Researcher: The target is phosphonoacetate hydrolase: MSIPSCPECSSDYTYELDALIICPECAHEFTADSANNDAETDTQRDVIVDAVGNPLQDGDTVTITTTMKVKGAQQPLKAGMKVRNIRLNPDGGEHNIDCKIDGFGAMKLKSSIVKKA

The starting antibody Fv, numbered sequentially along each chain, is: VH: QVQLQQSGPRLVRPSQTLSLTCAISGDSITNENYSWSWIRQSPSRGLEWLGRTFVREGFYNDYAVSVKSRITVNPDTSRNQFTLQLNSVTPEDTALYYCAREYSPSGVPTGDYFDYWGQGTLVTVSS VL: QSALTQPASVSGSPGQSITISCTGTSSDIGLYGDVNWYQQHPDKAPKVLLYEVSKRPSGVSSRFSGSKSGNTASLTISGLQAEDQADYHCSSDHIDTDIVFGGGTKLTVL

Predicted structure:
Amino acid sequence: MSIPSCPECSSDYTYELDALIICPECAHEFTADSANNDAETDTQRDVIVDAVGNPLQDGDTVTITTTMKVKGAQQPLKAGMKVRNIRLNPDGGEHNIDCKIDGFGAMKLKSSIVKKA
Amino acid sequence: QVQLQQSGPRLVRPSQTLSLTCAISGDSITNENYSWSWIRQSPSRGLEWLGRTFVREGFYNDYAVSVKSRITVNPDTSRNQFTLQLNSVTPEDTALYYCAREYSPSGVPTGDYFDYWGQGTLVTVSS
Amino acid sequence: QSALTQPASVSGSPGQSITISCTGTSSDIGLYGDVNWYQQHPDKAPKVLLYEVSKRPSGVSSRFSGSKSGNTASLTISGLQAEDQADYHCSSDHIDTDIVFGGGTKLTVL
Repeated sequence: MSIPSCPECSSDYTYELDALIICPECAHEFTADSANNDAETDTQRDVIVDAVGNPLQDGDTVTITTTMKVKGAQQPLKAGMKVRNIRLNPDGGEHNIDCKIDGFGAMKLKSSIVKKA
Repeated sequence: QVQLQQSGPRLVRPSQTLSLTCAISGDSITNENYSWSWIRQSPSRGLEWLGRTFVREGFYNDYAVSVKSRITVNPDTSRNQFTLQLNSVTPEDTALYYCAREYSPSGVPTGDYFDYWGQGTLVTVSS
Repeated sequence: QSALTQPASVSGSPGQSITISCTGTSSDIGLYGDVNWYQQHPDKAPKVLLYEVSKRPSGVSSRFSGSKSGNTASLTISGLQAEDQADYHCSSDHIDTDIVFGGGTKLTVL
């Protein structure tokens, strides 16, 4: 028996966390009772988490946790910078966050170097 | 199939400019998923990354701190090649020089790995 | 400029497992976690074996595996074969210089 799809966005990537089912695509949280009334699942799915283990979702604001050199840029991406309105990209491999950062343009970041604000 | 073909002189006198060319076939120098690097290898220093060129809307360069005052990497889109110029060479610049393609998708802060390498050019800096 | 530290040489017999270490600092291996490994046979250019610590490109044997702990990355070769005799280089990003390599390790298969 699989975990129910997200009732908000129909994502199949939903996962269990304690008594809740979490949609990583839209960040919707629900129970099996609320989704399909008493359906039970034993399937677990990966979730994209920040540097300290907090689940991330589309639209989140994150803070860069480590200063890093960016190829071709004159200035580093500094720790403490806020990045708004991120988009998760599970197909991006290690760089699973799509975003835009003023002064740097479109960027692809690792979830391991950000912290949910 | 991607191939990198190197050319250039193998003997350079001290204080002159070392100049090498890397011709690309099977891919374009403007491919935004890759950057194009020069790497050298010597017994005393091993492998040493020197610099790269890559495209976003135009060409950008990054140079290793150790050589950035002397190095230029020039892309040439019309010939689908890129060159290394290293000025004011000394015998310490004697090395086996490689060009290499680096997986480096647009928007990613750093490069990843070098998947295709040229055949290598042993450049000797000597009188 | 920083360099990554590798043992100068290691040896093993066919069928054994060996491990090659690559030690850096918080400004490279410890900071970003991305470590690549290259195999280089005599008179040949390096060939990527592993990227992003433990990922294998298509065509690389599962006998090659990688891991990282703190500032040290490790390449493990299991089921050692004669053709594994080569030089092995690690590389990582560095906060100041973009890319640094280790000094290389010569593997001898006895």

Modeller: All structures and binding effects here are predicted, not measured.

Researcher: Can heavy-chain P105E be regarded as beneficial for engaging the target?

Modeller: No, it is predicted to be detrimental. In CDR-H3, the proline's backbone hydrogen-bonds to target K71. The glutamate variant cannot be placed reliably, so it is only an inference that proline's rigidity supports that bond.

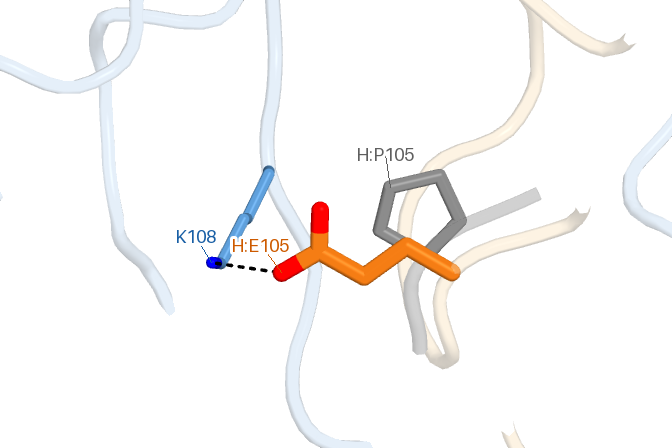
Heavy-chain P105E near target K108, with the old side chain gray, the new one orange and the target blue. Here and below, any dashes link polar atoms that lie close in one sampled model; the text counts only contacts that most of the models share.

Researcher: Is heavy-chain S106W an upgrade?

Modeller: No, a predicted downgrade. The serine only grazes target K108, and the much bulkier tryptophan yields no dependable pose to explain the loss.

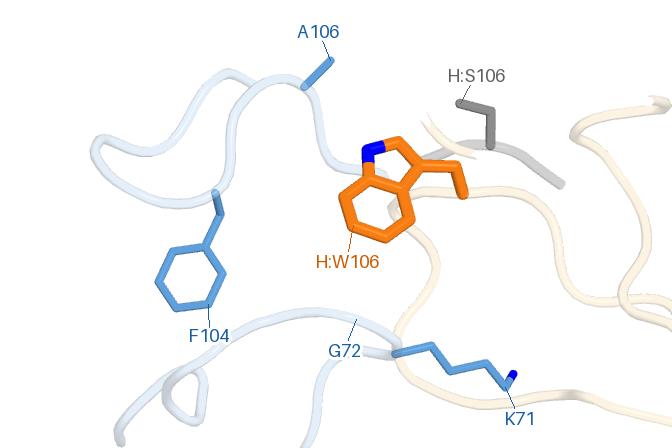
Heavy-chain S106W with target K71, G72, F104 and A106.

Researcher: Should heavy-chain P105M be avoided?

Modeller: Yes, predicted binding drops, and the pose is uncertain. Both a charged and a hydrophobic replacement fare worse, suggesting that proline's hold on the loop shape matters near target K71.

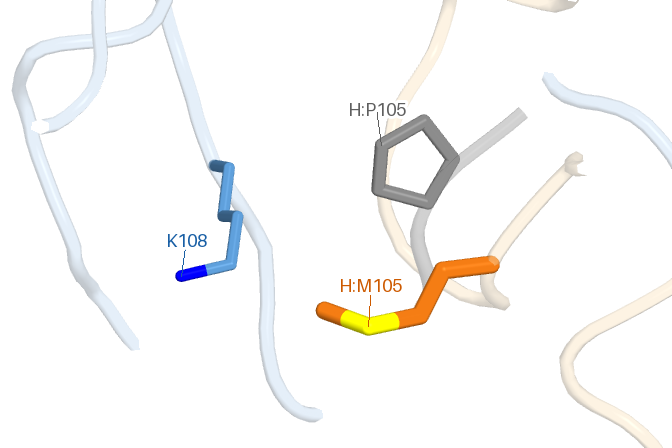
Heavy-chain P105M with target K108.

Researcher: Claim: heavy-chain T110E binds better than the incumbent, still the starting design. Agree or disagree?

Modeller: Agree, it is predicted to bind better and becomes the incumbent. This CDR-H3 threonine only brushes target K69 and K71, whereas glutamate lies against target M68 and forms a salt bridge with target K110. A longer, acidic side chain plausibly suits this lysine-rich surface. Elsewhere, heavy-chain E102 and light-chain E52 gain salt bridges, while heavy-chain S104 loses its hydrogen bond to target K71.

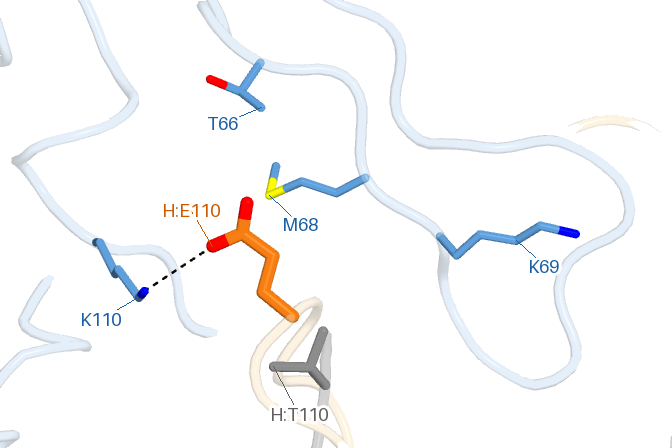
Heavy-chain T110E with target T66, M68, K69 and K110.

Researcher: Is heavy-chain S35N + heavy-chain R52Y + light-chain E52M a weaker or stronger partner?

Modeller: Far weaker, the predictions suggest. Beforehand, heavy-chain S35 skims target K71, and heavy-chain R52 rests against it despite their shared charge. Light-chain E52 sits near acidic target E94 but pairs with target K110. Methionine cannot keep that salt bridge, though with no reliable pose and simultaneous changes, the cause stays open.

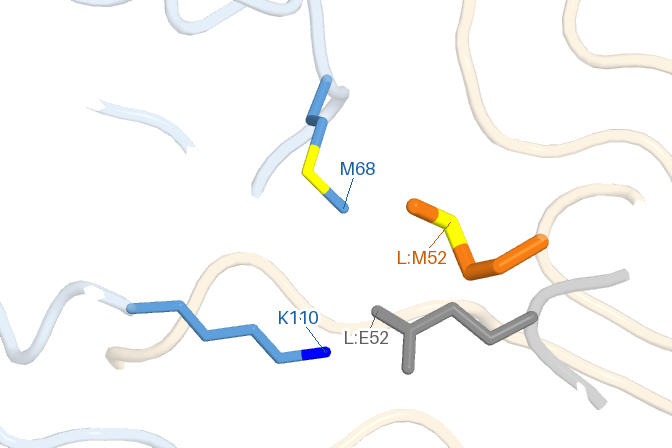
Light-chain E52M with target M68 and K110.

Researcher: Would heavy-chain E110V hurt the binder's grip?

Modeller: Yes, it is expected to weaken binding greatly. No trustworthy pose emerges, but valine cannot replace glutamate's salt bridge to target K110. Threonine also trails glutamate, so charge or reach probably matters here.

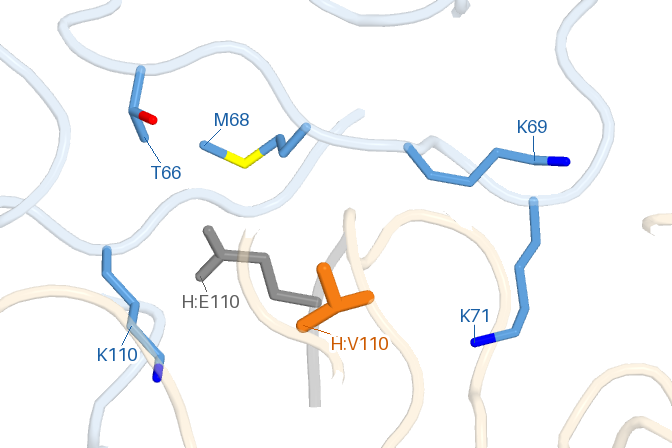
Heavy-chain E110V with target T66, M68, K69, K71 and K110.

Researcher: Can heavy-chain S104T be regarded as beneficial?

Modeller: No, it is computed to be detrimental. Both serine and threonine sit against target K71 from CDR-H3, so the contacts do not explain the difference.

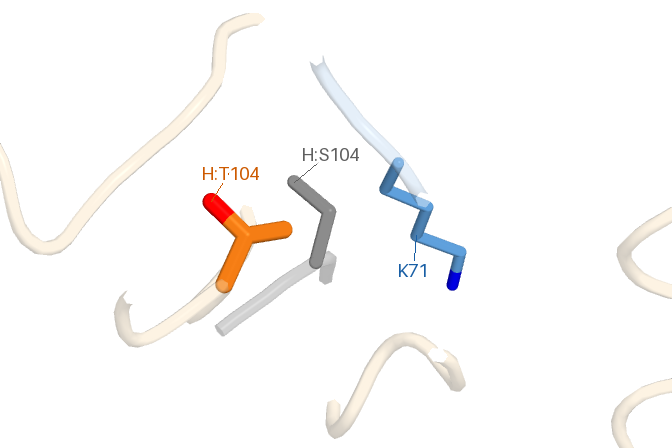
Heavy-chain S104T with target K71.

Researcher: Is heavy-chain P109S an upgrade?

Modeller: No, more of a predicted sidegrade, so the incumbent stays. Proline nestles against hydrophobic target M68, M107 and L109. With serine the pose shifts, and the residue instead meets target K69, forming a backbone-to-backbone hydrogen bond. Heavy-chain S106 takes over contacts with target H95 and K108 from heavy-chain V108, so gains may offset losses.

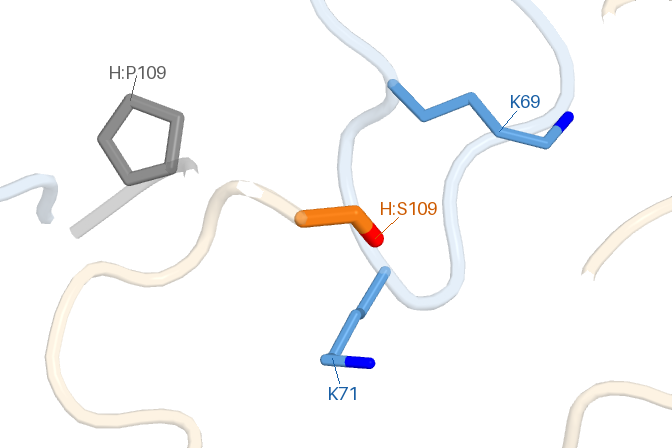
Heavy-chain P109S with target K69 and K71, the old binder overlaid on the new pose.

Researcher: Should heavy-chain G107H be avoided?

Modeller: No, it boosts predicted binding and joins the incumbent. This CDR-H3 glycine pairs backbone to backbone with K108 in a target strand. Histidine keeps that bond, leans on target A106 and hydrogen-bonds to its backbone, plausibly securing more of the strand. Contacts around target K71 also rearrange: heavy-chain R56 gains a hydrogen bond to its backbone, while heavy-chain E102 loses its salt bridge.

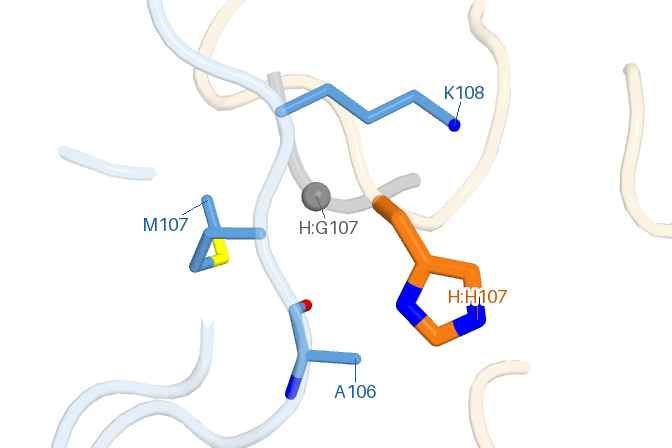
Heavy-chain G107H with target A106, M107 and K108.

Researcher: Claim: heavy-chain S104E + heavy-chain S106A + light-chain H94W binds better than the incumbent. Agree or disagree?

Modeller: Disagree; it is predicted to bind far worse. Both serines have only marginal contact with target K71, as does the histidine with target K69. The variant has no credible pose, leaving the drop unexplained.

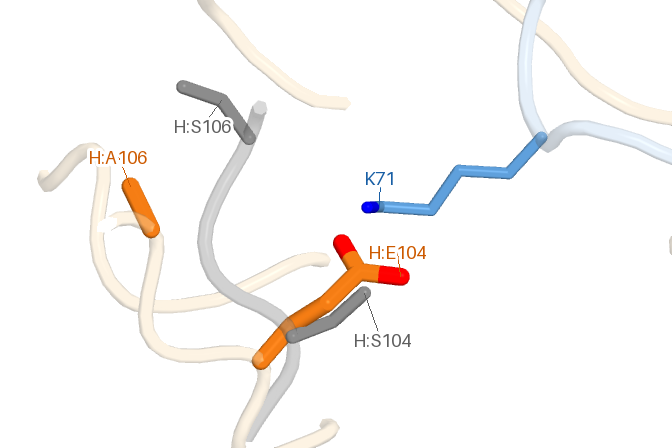
Heavy-chain S104E + S106A with target K71, the variant overlaid on the earlier pose.

Researcher: Is heavy-chain Y60S + light-chain Y32N + light-chain D34Y a weaker or stronger partner?

Modeller: Stronger, by prediction, and all three enter the incumbent. Heavy-chain Y60S gives up contact with target G72. Light-chain Y32N trades packing against target M68 and a hydrogen bond to target K69's backbone for glancing contacts. Light-chain D34Y, in CDR-L1, removes a negative charge near target E94 and adds a hydrogen bond to target K110. That may relieve repulsion, but this trial cannot apportion credit.

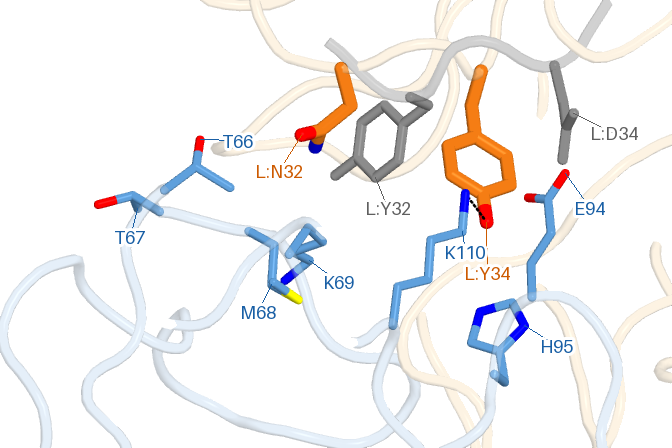
Light-chain Y32N + D34Y with target T66, T67, M68, K69, E94, H95 and K110.

Researcher: Would heavy-chain S104D + heavy-chain H107G + light-chain D98I hurt the grip?

Modeller: Yes, modelled binding weakens sharply. The new aspartate gains a salt bridge to target K71, but the backbones of heavy-chain P105 and V108 lose their hydrogen bonds to that lysine. Glycine forfeits the bond to target A106, and isoleucine still touches target K69, without a complementary charge. Undoing the helpful histidine probably contributes.

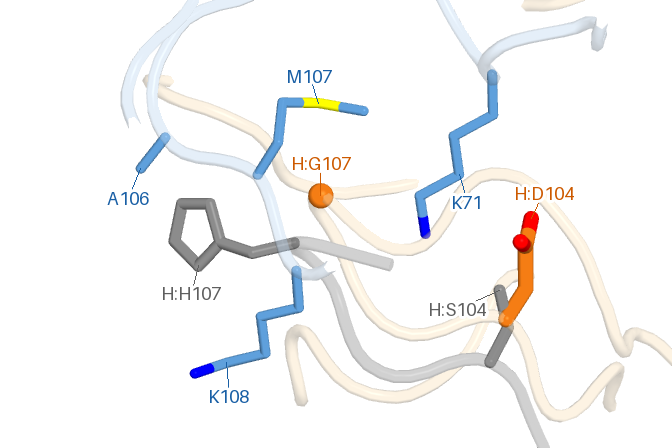
Heavy-chain H107G + S104D with target K71, A106, M107 and K108.

Researcher: Can heavy-chain V108L + P109D + G111Y be regarded as beneficial?

Modeller: No, it is predicted to be highly detrimental. Valine contacts target H95 and K71; leucine instead settles on target M68, V70 and M107, previously covered by the proline. Neither aspartate nor tyrosine keeps steady contact, and heavy-chain P105 and H107 lose their bonds to target K71 and A106, respectively. The loop may have slipped out of register.

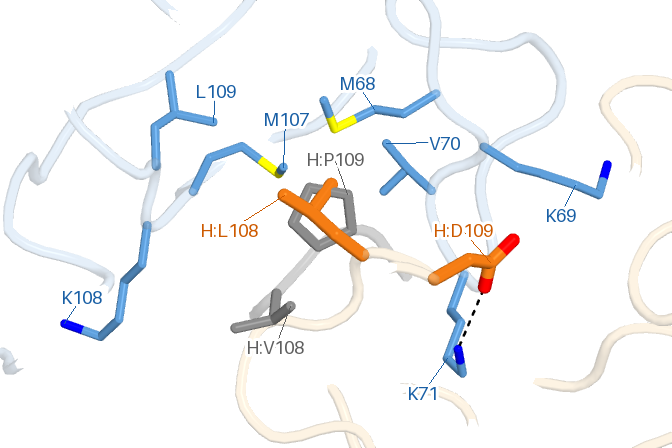
Heavy-chain P109D + V108L with target M68, K69, V70, K71, M107, K108 and L109, the old binder overlaid on the new pose.

Researcher: Is heavy-chain V108P an upgrade?

Modeller: No, a large predicted downgrade. Like leucine, proline moves onto target M68, V70 and M107, giving up valine's backbone bond to target K71. Heavy-chain P105 and P109 also lose hydrogen bonds to that lysine, and heavy-chain H107 loses its bond to target A106. Hydrophobic contact apparently cannot make up for this network.

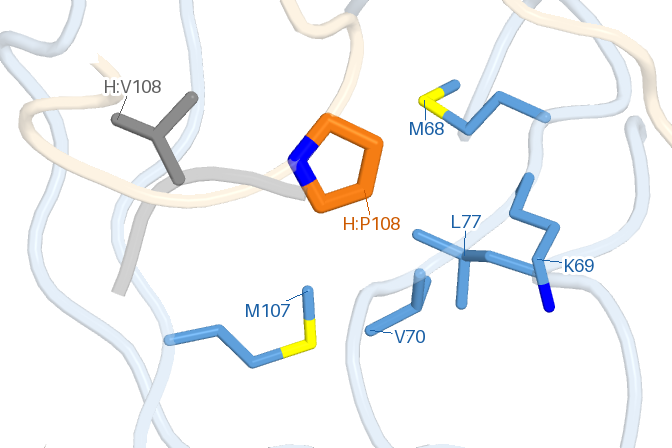
Heavy-chain V108P with target M68, K69, V70, L77 and M107, the old binder overlaid on the new pose.

Researcher: Should heavy-chain S104M + heavy-chain H107V + light-chain N32S be avoided?

Modeller: Yes, predicted binding drops steeply, and the pose shifts. Methionine touches target K71 without serine's hydrogen bond. Valine keeps the backbone pairing with target K108 but loses histidine's bond to target A106, and the faint contacts of light-chain N32 fade. The lost hydrogen bonds may matter, though no substitution is isolated.

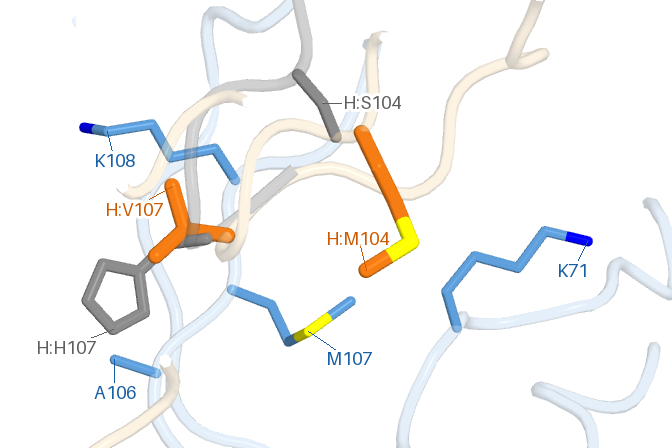
Heavy-chain H107V + S104M with target K71, A106, M107 and K108.

Researcher: Claim: light-chain Y34D binds better than the incumbent. Agree or disagree?

Modeller: Disagree; it is predicted to bind worse. Tyrosine hydrogen-bonds to target K110, which the shorter aspartate scarcely reaches despite its opposite charge. This lone reversal supports a contribution from tyrosine to the earlier combined gain.

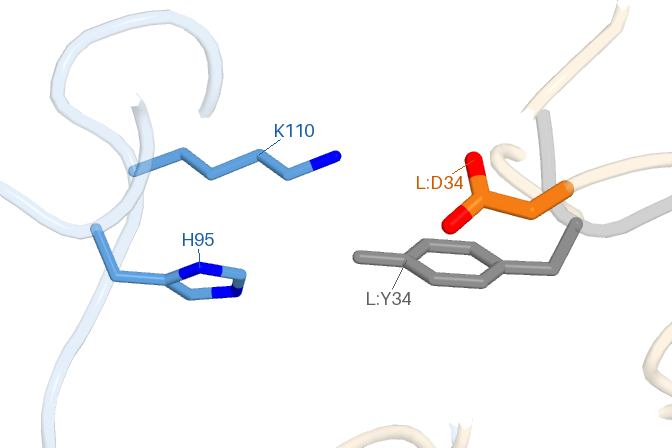
Light-chain Y34D with target H95 and K110.

Researcher: Which design is best overall?

Modeller: The one carrying heavy-chain Y60S + G107H + T110E and light-chain Y32N + D34Y. It is predicted to bind far better than the start, with moderate confidence in its interface: VH: QVQLQQSGPRLVRPSQTLSLTCAISGDSITNENYSWSWIRQSPSRGLEWLGRTFVREGFSNDYAVSVKSRITVNPDTSRNQFTLQLNSVTPEDTALYYCAREYSPSHVPEGDYFDYWGQGTLVTVSS VL: QSALTQPASVSGSPGQSITISCTGTSSDIGLNGYVNWYQQHPDKAPKVLLYEVSKRPSGVSSRFSGSKSGNTASLTISGLQAEDQADYHCSSDHIDTDIVFGGGTKLTVL

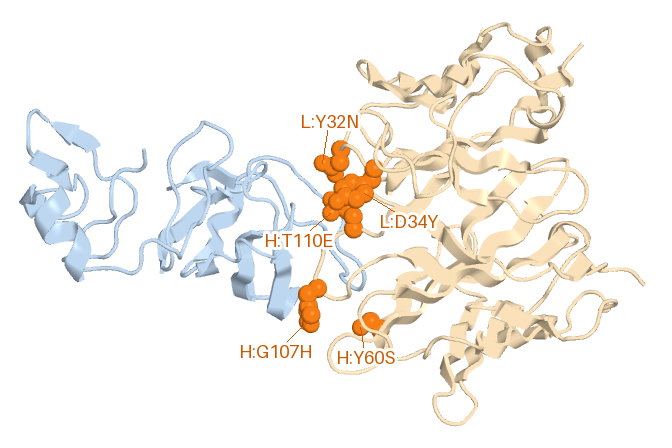
The final complex, with the target pale blue, the binder pale orange and side chains that differ from the start as orange spheres.

Researcher: What does this target want from a binder?

Modeller: The predictions favor a CDR-H3 whose backbone holds target K71 and pairs with the strand at target K108. On the heavy chain, that means small S104 and S106, rigid P105, H107 for hydrogen bonding to target A106, and V108. Heavy-chain P109 covers the hydrophobic patch, although serine is tolerated in an earlier design. Glutamate is favored at heavy-chain 110, though the final model shows a backbone bond to target K71 rather than its earlier salt bridge. On the light chain, Y34 reaches target K110, K55 pairs with target E94, and I95 and D98 lie against target K69.

They disfavor replacing heavy-chain P105 or V108, enlarging heavy-chain S104 or S106, and putting valine at heavy-chain 110. Adding acidic residues simply because target lysines are nearby is unreliable: preserving the loop's hydrogen bonds appears to matter more.